# Substitutions in a minibinder for a Sutterellaceae transcriptional regulator

A lone tyrosine stands among the arginines, leucines and loop residues of one surface of the target, a transcriptional regulator from Sutterellaceae. The sequence used here may be just one domain of the protein.

Target: MNETAKSFFRSLTAEEKDAVAAKCGINRRYLNNLIYGDKRHPGVKLAAKIERATSCRITREQLRPDVDWKLLSGIL

Starting minibinder, 79 residues: HLIRIRYMLLNILRKIIKITKRILLILLKRALGSGGGAAAKIRYKRGVLILNMIMEDAEDKVNPAEAEVEEEEEQQQQQ

Computed backbone of the complex, before any changes:
């Protein structure tokens, strides 16, 4: 995970972190594991939700660099 | 008790989702993977991407982290 993305998330208040998790429809602790953990990756749809909820401060490409986002976006 | 029961139910759901994904991938390969043309390969690759997206979303929603998080909070109250 990009260190700038982790630093951004770390700078948020508890209330702001809860708001991001609520926008993504997930538990805040699961969100923490996705951002700080090395082995846990969000699904493609969740990665896009996190990007939107953080106003692109954490991007879907940072969360899932293994995904061909151009091909996936063409399907949608 | 409720936390442990929820954790067990979420883990069962995760297993069901994984088994369902395996079955659906087999069916997708039979329906789309028999073609040898470039168009057929593209349709199959797109189908796999869509299936993975749907199943990954389901896995994210039933992750058992909720029960694990309560244990982590007790150990890591302060950052």
């Amino acid at each position: 995970m990009n260190e700038t993305a982790k630093s951004f998330f770390r700078s948020l208040t508890a209330e702001e972190k809860d708001a991001v998790a609520a926008k993504c429809g997930i538990n805040r602790r699961y969100l923490n594991n996705l951002i700080y953990g090395d082995k846990r990756h969000p699904g493609v749809k969740l990665a896009a939700k996190i990007e939107r909820a953080t106003s692109c401060r954490i991007t879907r490409e940072q969360l899932r660099p293994d995904v061909d986002w151009k091909l996936l976006s063409g399907i949608l | 008790h409720l936390i442990r029961i929820r954790y067990m139910l979420l883990n069962i759901l995760r297993k069901i989702i994984k088994i369902t994904k395996r079955i659906l991938l087999i069916l997708l390969k039979r329906a789309l993977g028999s073609g040898g043309g470039a168009a057929a390969k593209i349709r199959y690759k797109r189908g796999v991407l869509i299936l993975n997206m749907i199943m990954e979303d389901a896995e994210d929603k039933v992750n058992p982290a909720e029960a694990e998080v309560e244990e982590e909070e007790e150990q890591q109250q302060q950052q």

Every structure and binding outcome described here is computed, not measured. Each mutant is made from, and compared with, the current lead, meaning the best design so far. Substitutions are always in the binder, and target residues are labelled as such.

## Leu49→Ala

Leu49 lies in the binder's second helix. Its contacts are unknown because the starting design cannot be placed reliably on the target. Should we expect alanine to leave binding intact, or change it?

Prediction: Change it, for the better. The binder now takes a defined position, with Ala49 against target Leu72. A smaller side chain may let the helix approach more closely. This mutant becomes the current lead.

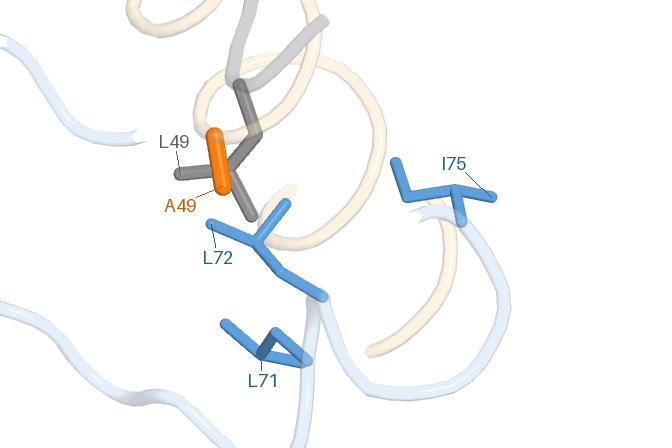
Leu49→Ala, with the old side chain gray, the new one orange, and target Leu71, Leu72 and Ile75 blue. Each close-up shows one of several predicted models, with close polar atoms joined by dashes; a bond that most other predictions lack is treated as absent in the text.

## Asp60→Thr

Further along that helix, Asp60 hydrogen-bonds to the backbone of target Gly43 and rests against target Leu46. Is threonine a good or bad idea for binding?

Prediction: Bad idea; modelled binding drops sharply. No reliable placement remains. Threonine lacks the carboxylate and branches close to the backbone, which may spoil the fit against the target loop.

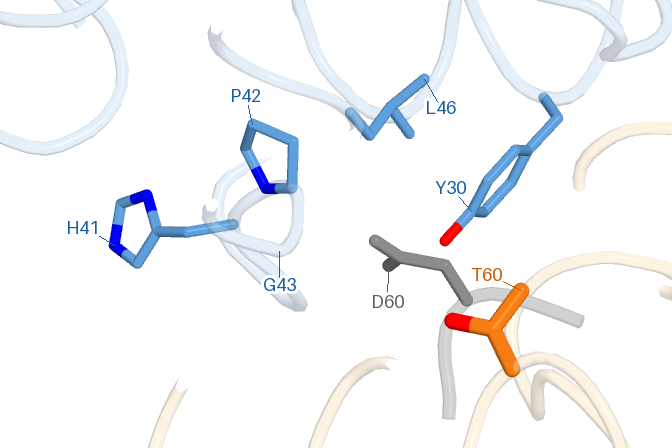
Asp60→Thr beside target Tyr30, Gly43 and Leu46.

## Arg46→Ala + Glu56→Tyr

In the second helix, Arg46 hydrogen-bonds to the backbone of target Leu71. Glu56 touches target Gly43, hydrogen-bonds to the backbone of target Val44 and forms a salt bridge with target Arg64. Is this pair of substitutions an upgrade over the current lead?

Prediction: No, it is a large downgrade. The binder has no dependable position. Alanine cannot make arginine's side-chain hydrogen bond, and tyrosine cannot supply glutamate's charge; either loss could be responsible.

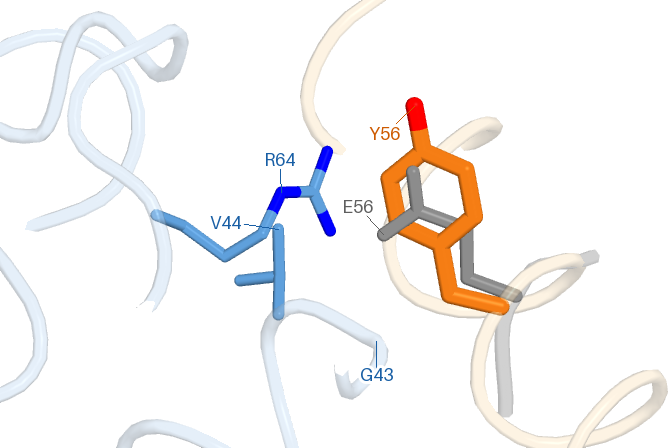
Glu56→Tyr laid onto the earlier design's pose, near target Gly43, Val44 and Arg64.

## Ala49→Glu + Glu56→Lys

Ala49 sits against target Leu72, while Glu56 engages target Gly43, Val44 and Arg64. Does this mutant retain, exceed or fall short of the current lead's predicted binding?

Prediction: It falls far short. No convincing complex emerges. Glutamate would bring charge to a hydrophobic contact, and lysine would face the like charge of target Arg64. Both are plausible causes.

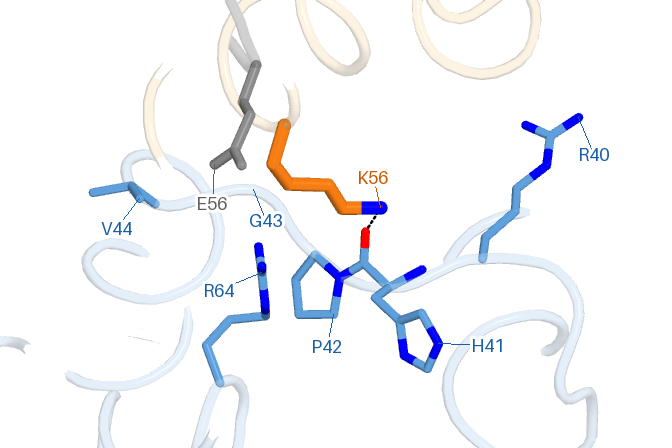
Glu56→Lys with target Gly43, Val44 and Arg64.

## Asp60→Glu + Glu68→Ser

Asp60 meets target Gly43 and Leu46, whereas Glu68, later in the helix, only grazes target Asn27. Should we expect these substitutions to preserve binding, or change it?

Prediction: Change it, for the worse. Glu60 keeps aspartate's contacts, but Ser68 has no lasting partner, and binder Glu66 loses its salt bridge to target Arg40. The longer acid may nudge the helix, though its effect cannot be separated from the serine's.

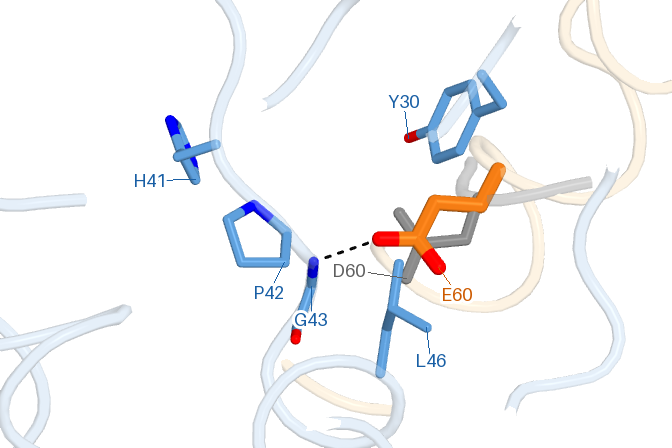
Asp60→Glu near target Tyr30, Gly43 and Leu46.

## Asp60→Trp + Pro64→Met

Asp60 bonds to the backbone of target Gly43, and Pro64, a helical turn away, leans on target Tyr30. Are bulkier side chains here a good or bad idea?

Prediction: Bad idea; computed binding drops. Trp60 contacts target Ile26, Tyr30 and Leu46, and Met64 contacts target Ile26, Asn27 and Tyr30. Elsewhere the binder gains contacts with target Arg29 and Ile75. However, the bond to target Gly43 disappears, as does the salt bridge from binder Asp57 to target Lys45. The added packing apparently fails to repay these polar losses.

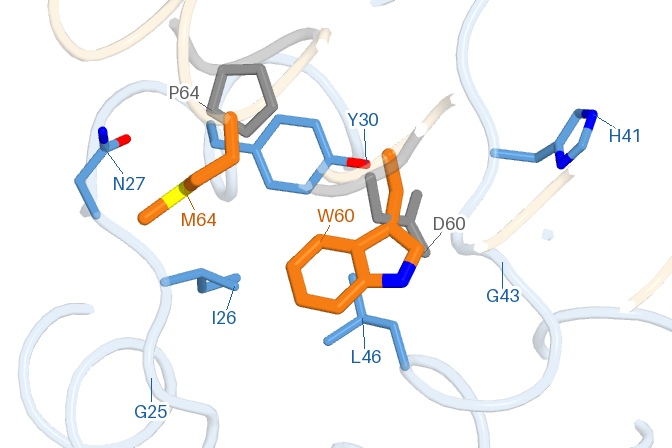
Asp60→Trp + Pro64→Met among target Ile26, Asn27, Tyr30, Gly43 and Leu46.

## Asp60→Ile + Pro64→Trp

The current lead still has Asp60 against target Gly43 and Leu46, and Pro64 against target Tyr30. Is this hydrophobic pairing an upgrade?

Prediction: No, it is a steep downgrade. The binder's placement becomes uncertain. Like threonine, isoleucine is uncharged and branches near the backbone, suggesting a shared problem at position 60, although Trp64 may also interfere.

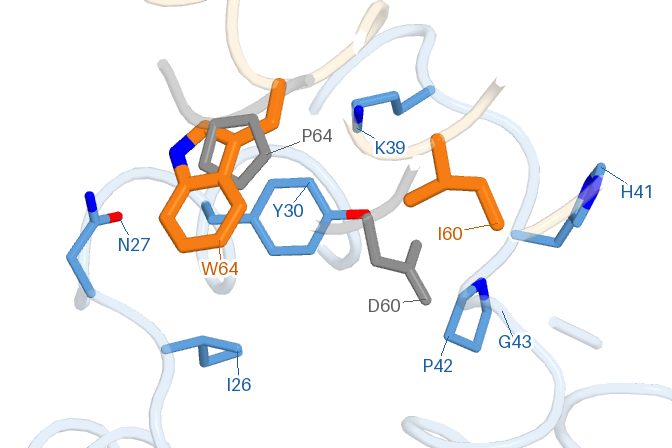
Asp60→Ile + Pro64→Trp with target Ile26, Asn27, Tyr30 and Gly43.

## Glu56→Val

Glu56 lies against target Gly43 and reaches both the backbone of target Val44 and the charge of target Arg64. Does the valine mutant retain, exceed or fall short of the current lead's predicted binding?

Prediction: It falls far short. This substitution alone leaves no trustworthy pose. Valine, tyrosine and lysine all lack a carboxylate, so losing that group offers a common explanation for the mutants at this position.

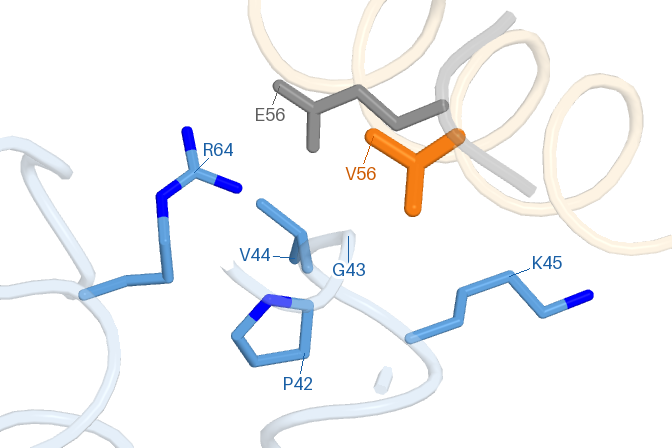
Glu56→Val laid onto the earlier design's pose, beside target Gly43, Val44 and Arg64.

## Gly37→Ser + Ile42→Arg

Gly37 lies in a binder loop and Ile42 in the second helix; neither touches the target consistently. Should we expect binding to stay intact, or change?

Prediction: It changes, for the better. Neither new residue makes a lasting target contact, though binder Ala67 now meets target Arg29. The contacts do not explain the gain, which may be indirect. Both substitutions join the current lead.

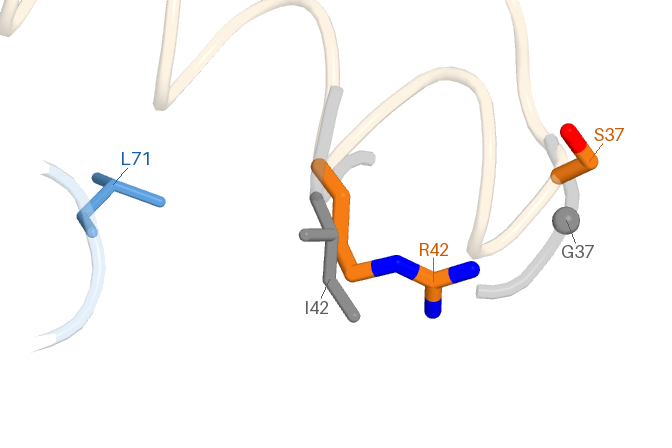
Gly37→Ser + Ile42→Arg, with target Leu71 drawn.

## Arg46→His + Ile50→Leu

Arg46 bonds to the backbone of target Leu71, and Ile50, a turn along, rests on target Ile75. Good idea or bad idea for binding?

Prediction: Bad idea; expected affinity falls. His46 touches target Leu71 without the hydrogen bond, and Leu50 only brushes target Ile75. The binder shifts, gaining a salt bridge from its Glu72 to target Arg29 but losing contacts made by its Asn63, Pro64 and Ala67. A looser fit at one end of the helix may disturb the other.

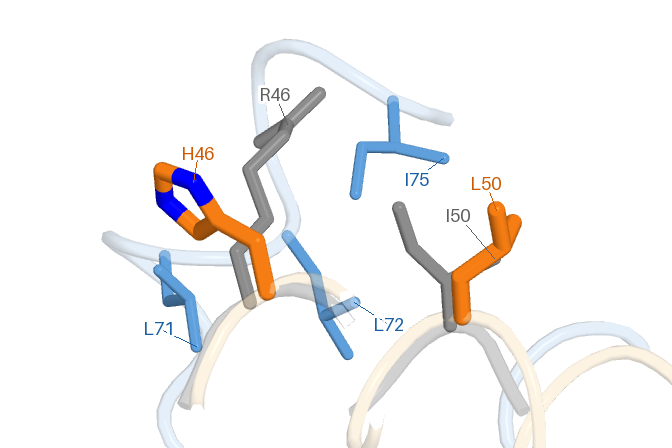
Arg46→His + Ile50→Leu beside target Leu71, Leu72 and Ile75.

## Lys45→Arg + Pro64→Asn

Binder Lys45 skims target Leu71. Pro64 rests on target Tyr30 and has a backbone hydrogen bond with target Asn27. Is this mutant an upgrade over the current lead?

Prediction: Yes, it is a large upgrade. Arg45 only lightly touches target Asp68 and Leu71. Asn64 fits against target Ile26 and Tyr30 and hydrogen-bonds to the backbone of target Asn27. Binder Ala67 gains contact with target Asn27 and Tyr30, and binder Glu68 with target Asn27.

Replacing proline, which distorts helices, may help this stretch settle, but neither substitution is tested alone. Both are carried forward.

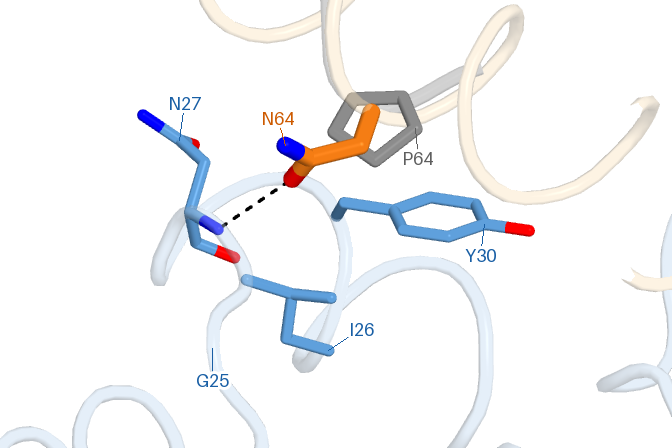
Pro64→Asn with target Gly25, Ile26, Asn27 and Tyr30.

## Arg42→Met + Glu66→Asp

In the current lead, Arg42 grazes target Leu71, and Glu66 forms a salt bridge with target Arg40. Does this mutant retain, exceed or fall short of the lead's predicted binding?

Prediction: It retains it. Met42 keeps the glancing contact and Asp66 the salt bridge, suggesting that either acid serves. Binder Asn63 loses its hydrogen bond to target Tyr30, and binder Ala67 its contact with target Asn27, at little apparent cost. The lead is unchanged.

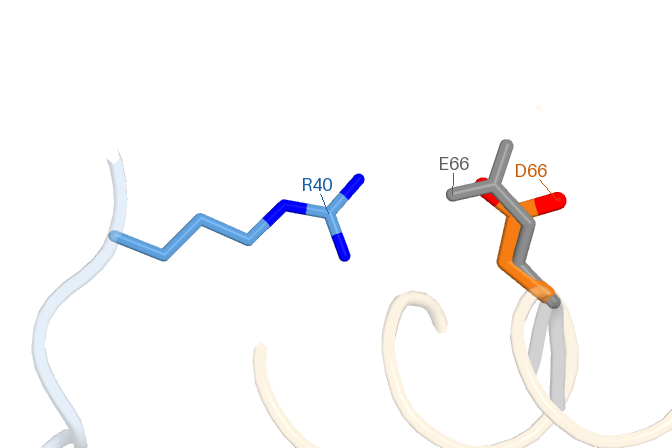
Glu66→Asp beside target Arg40.

## Asp57→Glu + Glu68→Val

Asp57 lies against target Lys45 and pairs with its charge, while Glu68 touches target Asn27. Should we expect these substitutions to leave binding intact, or change it?

Prediction: Leave it intact. Both new residues keep those contacts, although binder Asn63 loses its bond to target Tyr30. The flexible target lysine probably accommodates either acid, and position 68 seems not to need a charge. Neither substitution is adopted.

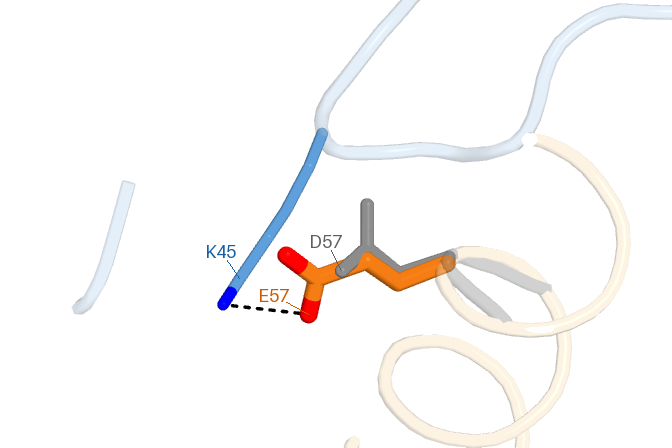
Asp57→Glu beside target Lys45.

## Ala67→His

Ala67 nestles among target Asn27, Arg29 and Tyr30. Is histidine a good or bad idea here?

Prediction: Neither, really; modelled binding holds steady. His67 touches the same residues, while salt bridges from binder Glu66 to target Arg40 and binder Glu70 to target Arg29 disappear. The ring's larger surface may offset those losses. The current lead keeps alanine.

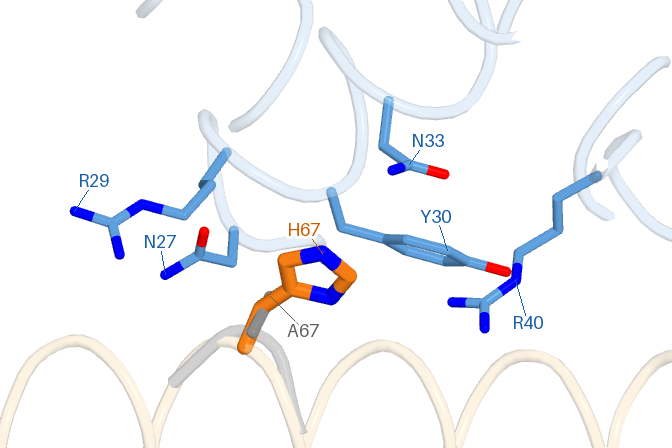
Ala67→His among target Asn27, Arg29, Tyr30 and Arg40.

## Arg46→Leu + Gly47→Ala

Arg46 both touches target Leu71 and bonds to its backbone; neighbouring Gly47 has no regular target partner. Is this mutant an upgrade?

Prediction: No, it is a sideways move. Leu46 rests on target Leu71 without the hydrogen bond, Ala47 finds no partner, and binder Ala49 loses touch with target Leu71. Hydrophobic packing, or alanine's preference for helices, may compensate. The current lead stands.

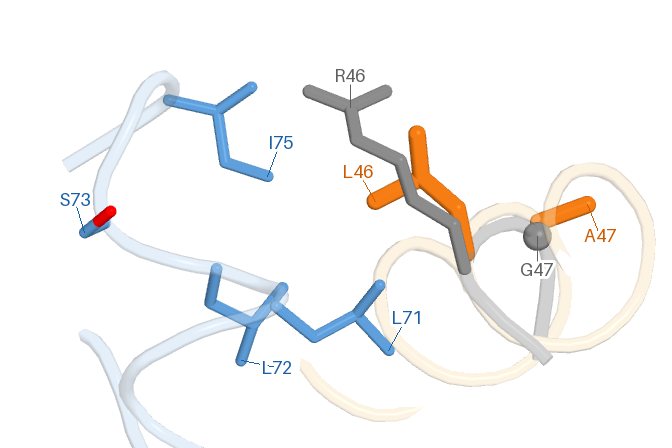
Arg46→Leu + Gly47→Ala near target Leu71, Leu72 and Ile75.

## Arg6→Lys + Glu68→Ala

Arg6, in the first helix, makes no persistent target contact, and Glu68 lies against target Asn27. Does this mutant retain, exceed or fall short of the current lead's predicted binding?

Prediction: It retains it. Lys6 likewise has no steady partner, and Ala68 only brushes target Asn27. That target residue loses contacts with binder Ala67 and Glu71 but gains hydrogen bonding with binder Asn64, perhaps an even trade. The substitutions are not kept.

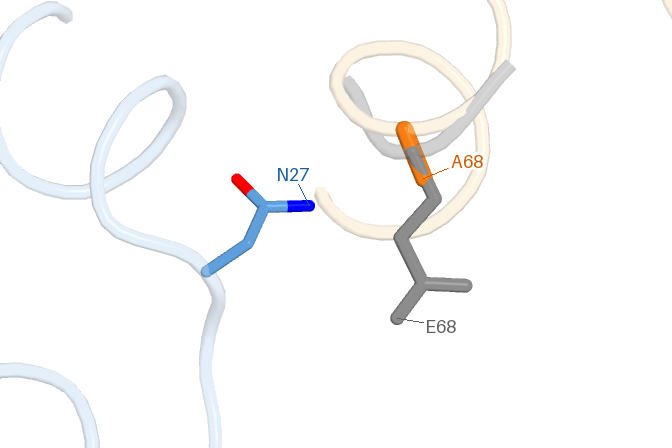
Glu68→Ala beside target Asn27.

## Leu49→Ala + Gly37→Ser + Ile42→Arg + Lys45→Arg + Pro64→Asn

The best design overall carries these substitutions. It is predicted to bind far better than the start, with a confidently modelled interface.

Final design: HLIRIRYMLLNILRKIIKITKRILLILLKRALGSGGSAAAKRRYRRGVAILNMIMEDAEDKVNNAEAEVEEEEEQQQQQ

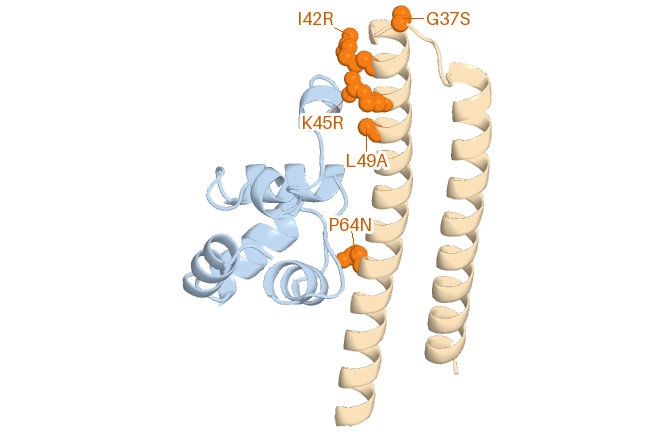
The final complex, with the target pale blue, the binder pale orange and side chains that differ from the start as orange spheres.

The predictions favor a binder whose second helix presents acids to the middle of the site. Keep Glu56 for target Val44 and Arg64, and Asp60 for target Tyr30 and Gly43. Every mutant replacing either fares worse, and valine at 56 or threonine at 60 is enough to lose a reliable pose. Either acid appears acceptable at binder positions 57 and 66, facing target Lys45 and Arg40 respectively.

At the hydrophobic patch formed by target Leu71, Leu72 and Ile75, the favored binder has a small Ala49, with Ile50 and Met53 alongside. Avoid leucine at 49. Position 46 accepts arginine, or leucine when paired with Ala47, whereas His46 with Leu50 is disfavored.

Around target Asn27 and Tyr30, the predictions favor Asn64 over proline, with the caveat that it arrives together with Arg45. Binder positions 67 and 68 are more permissive, and binder Glu70 and Glu74 pair with target Arg29. Above all, the predictions favor keeping the central carboxylates over trading them for hydrophobic bulk.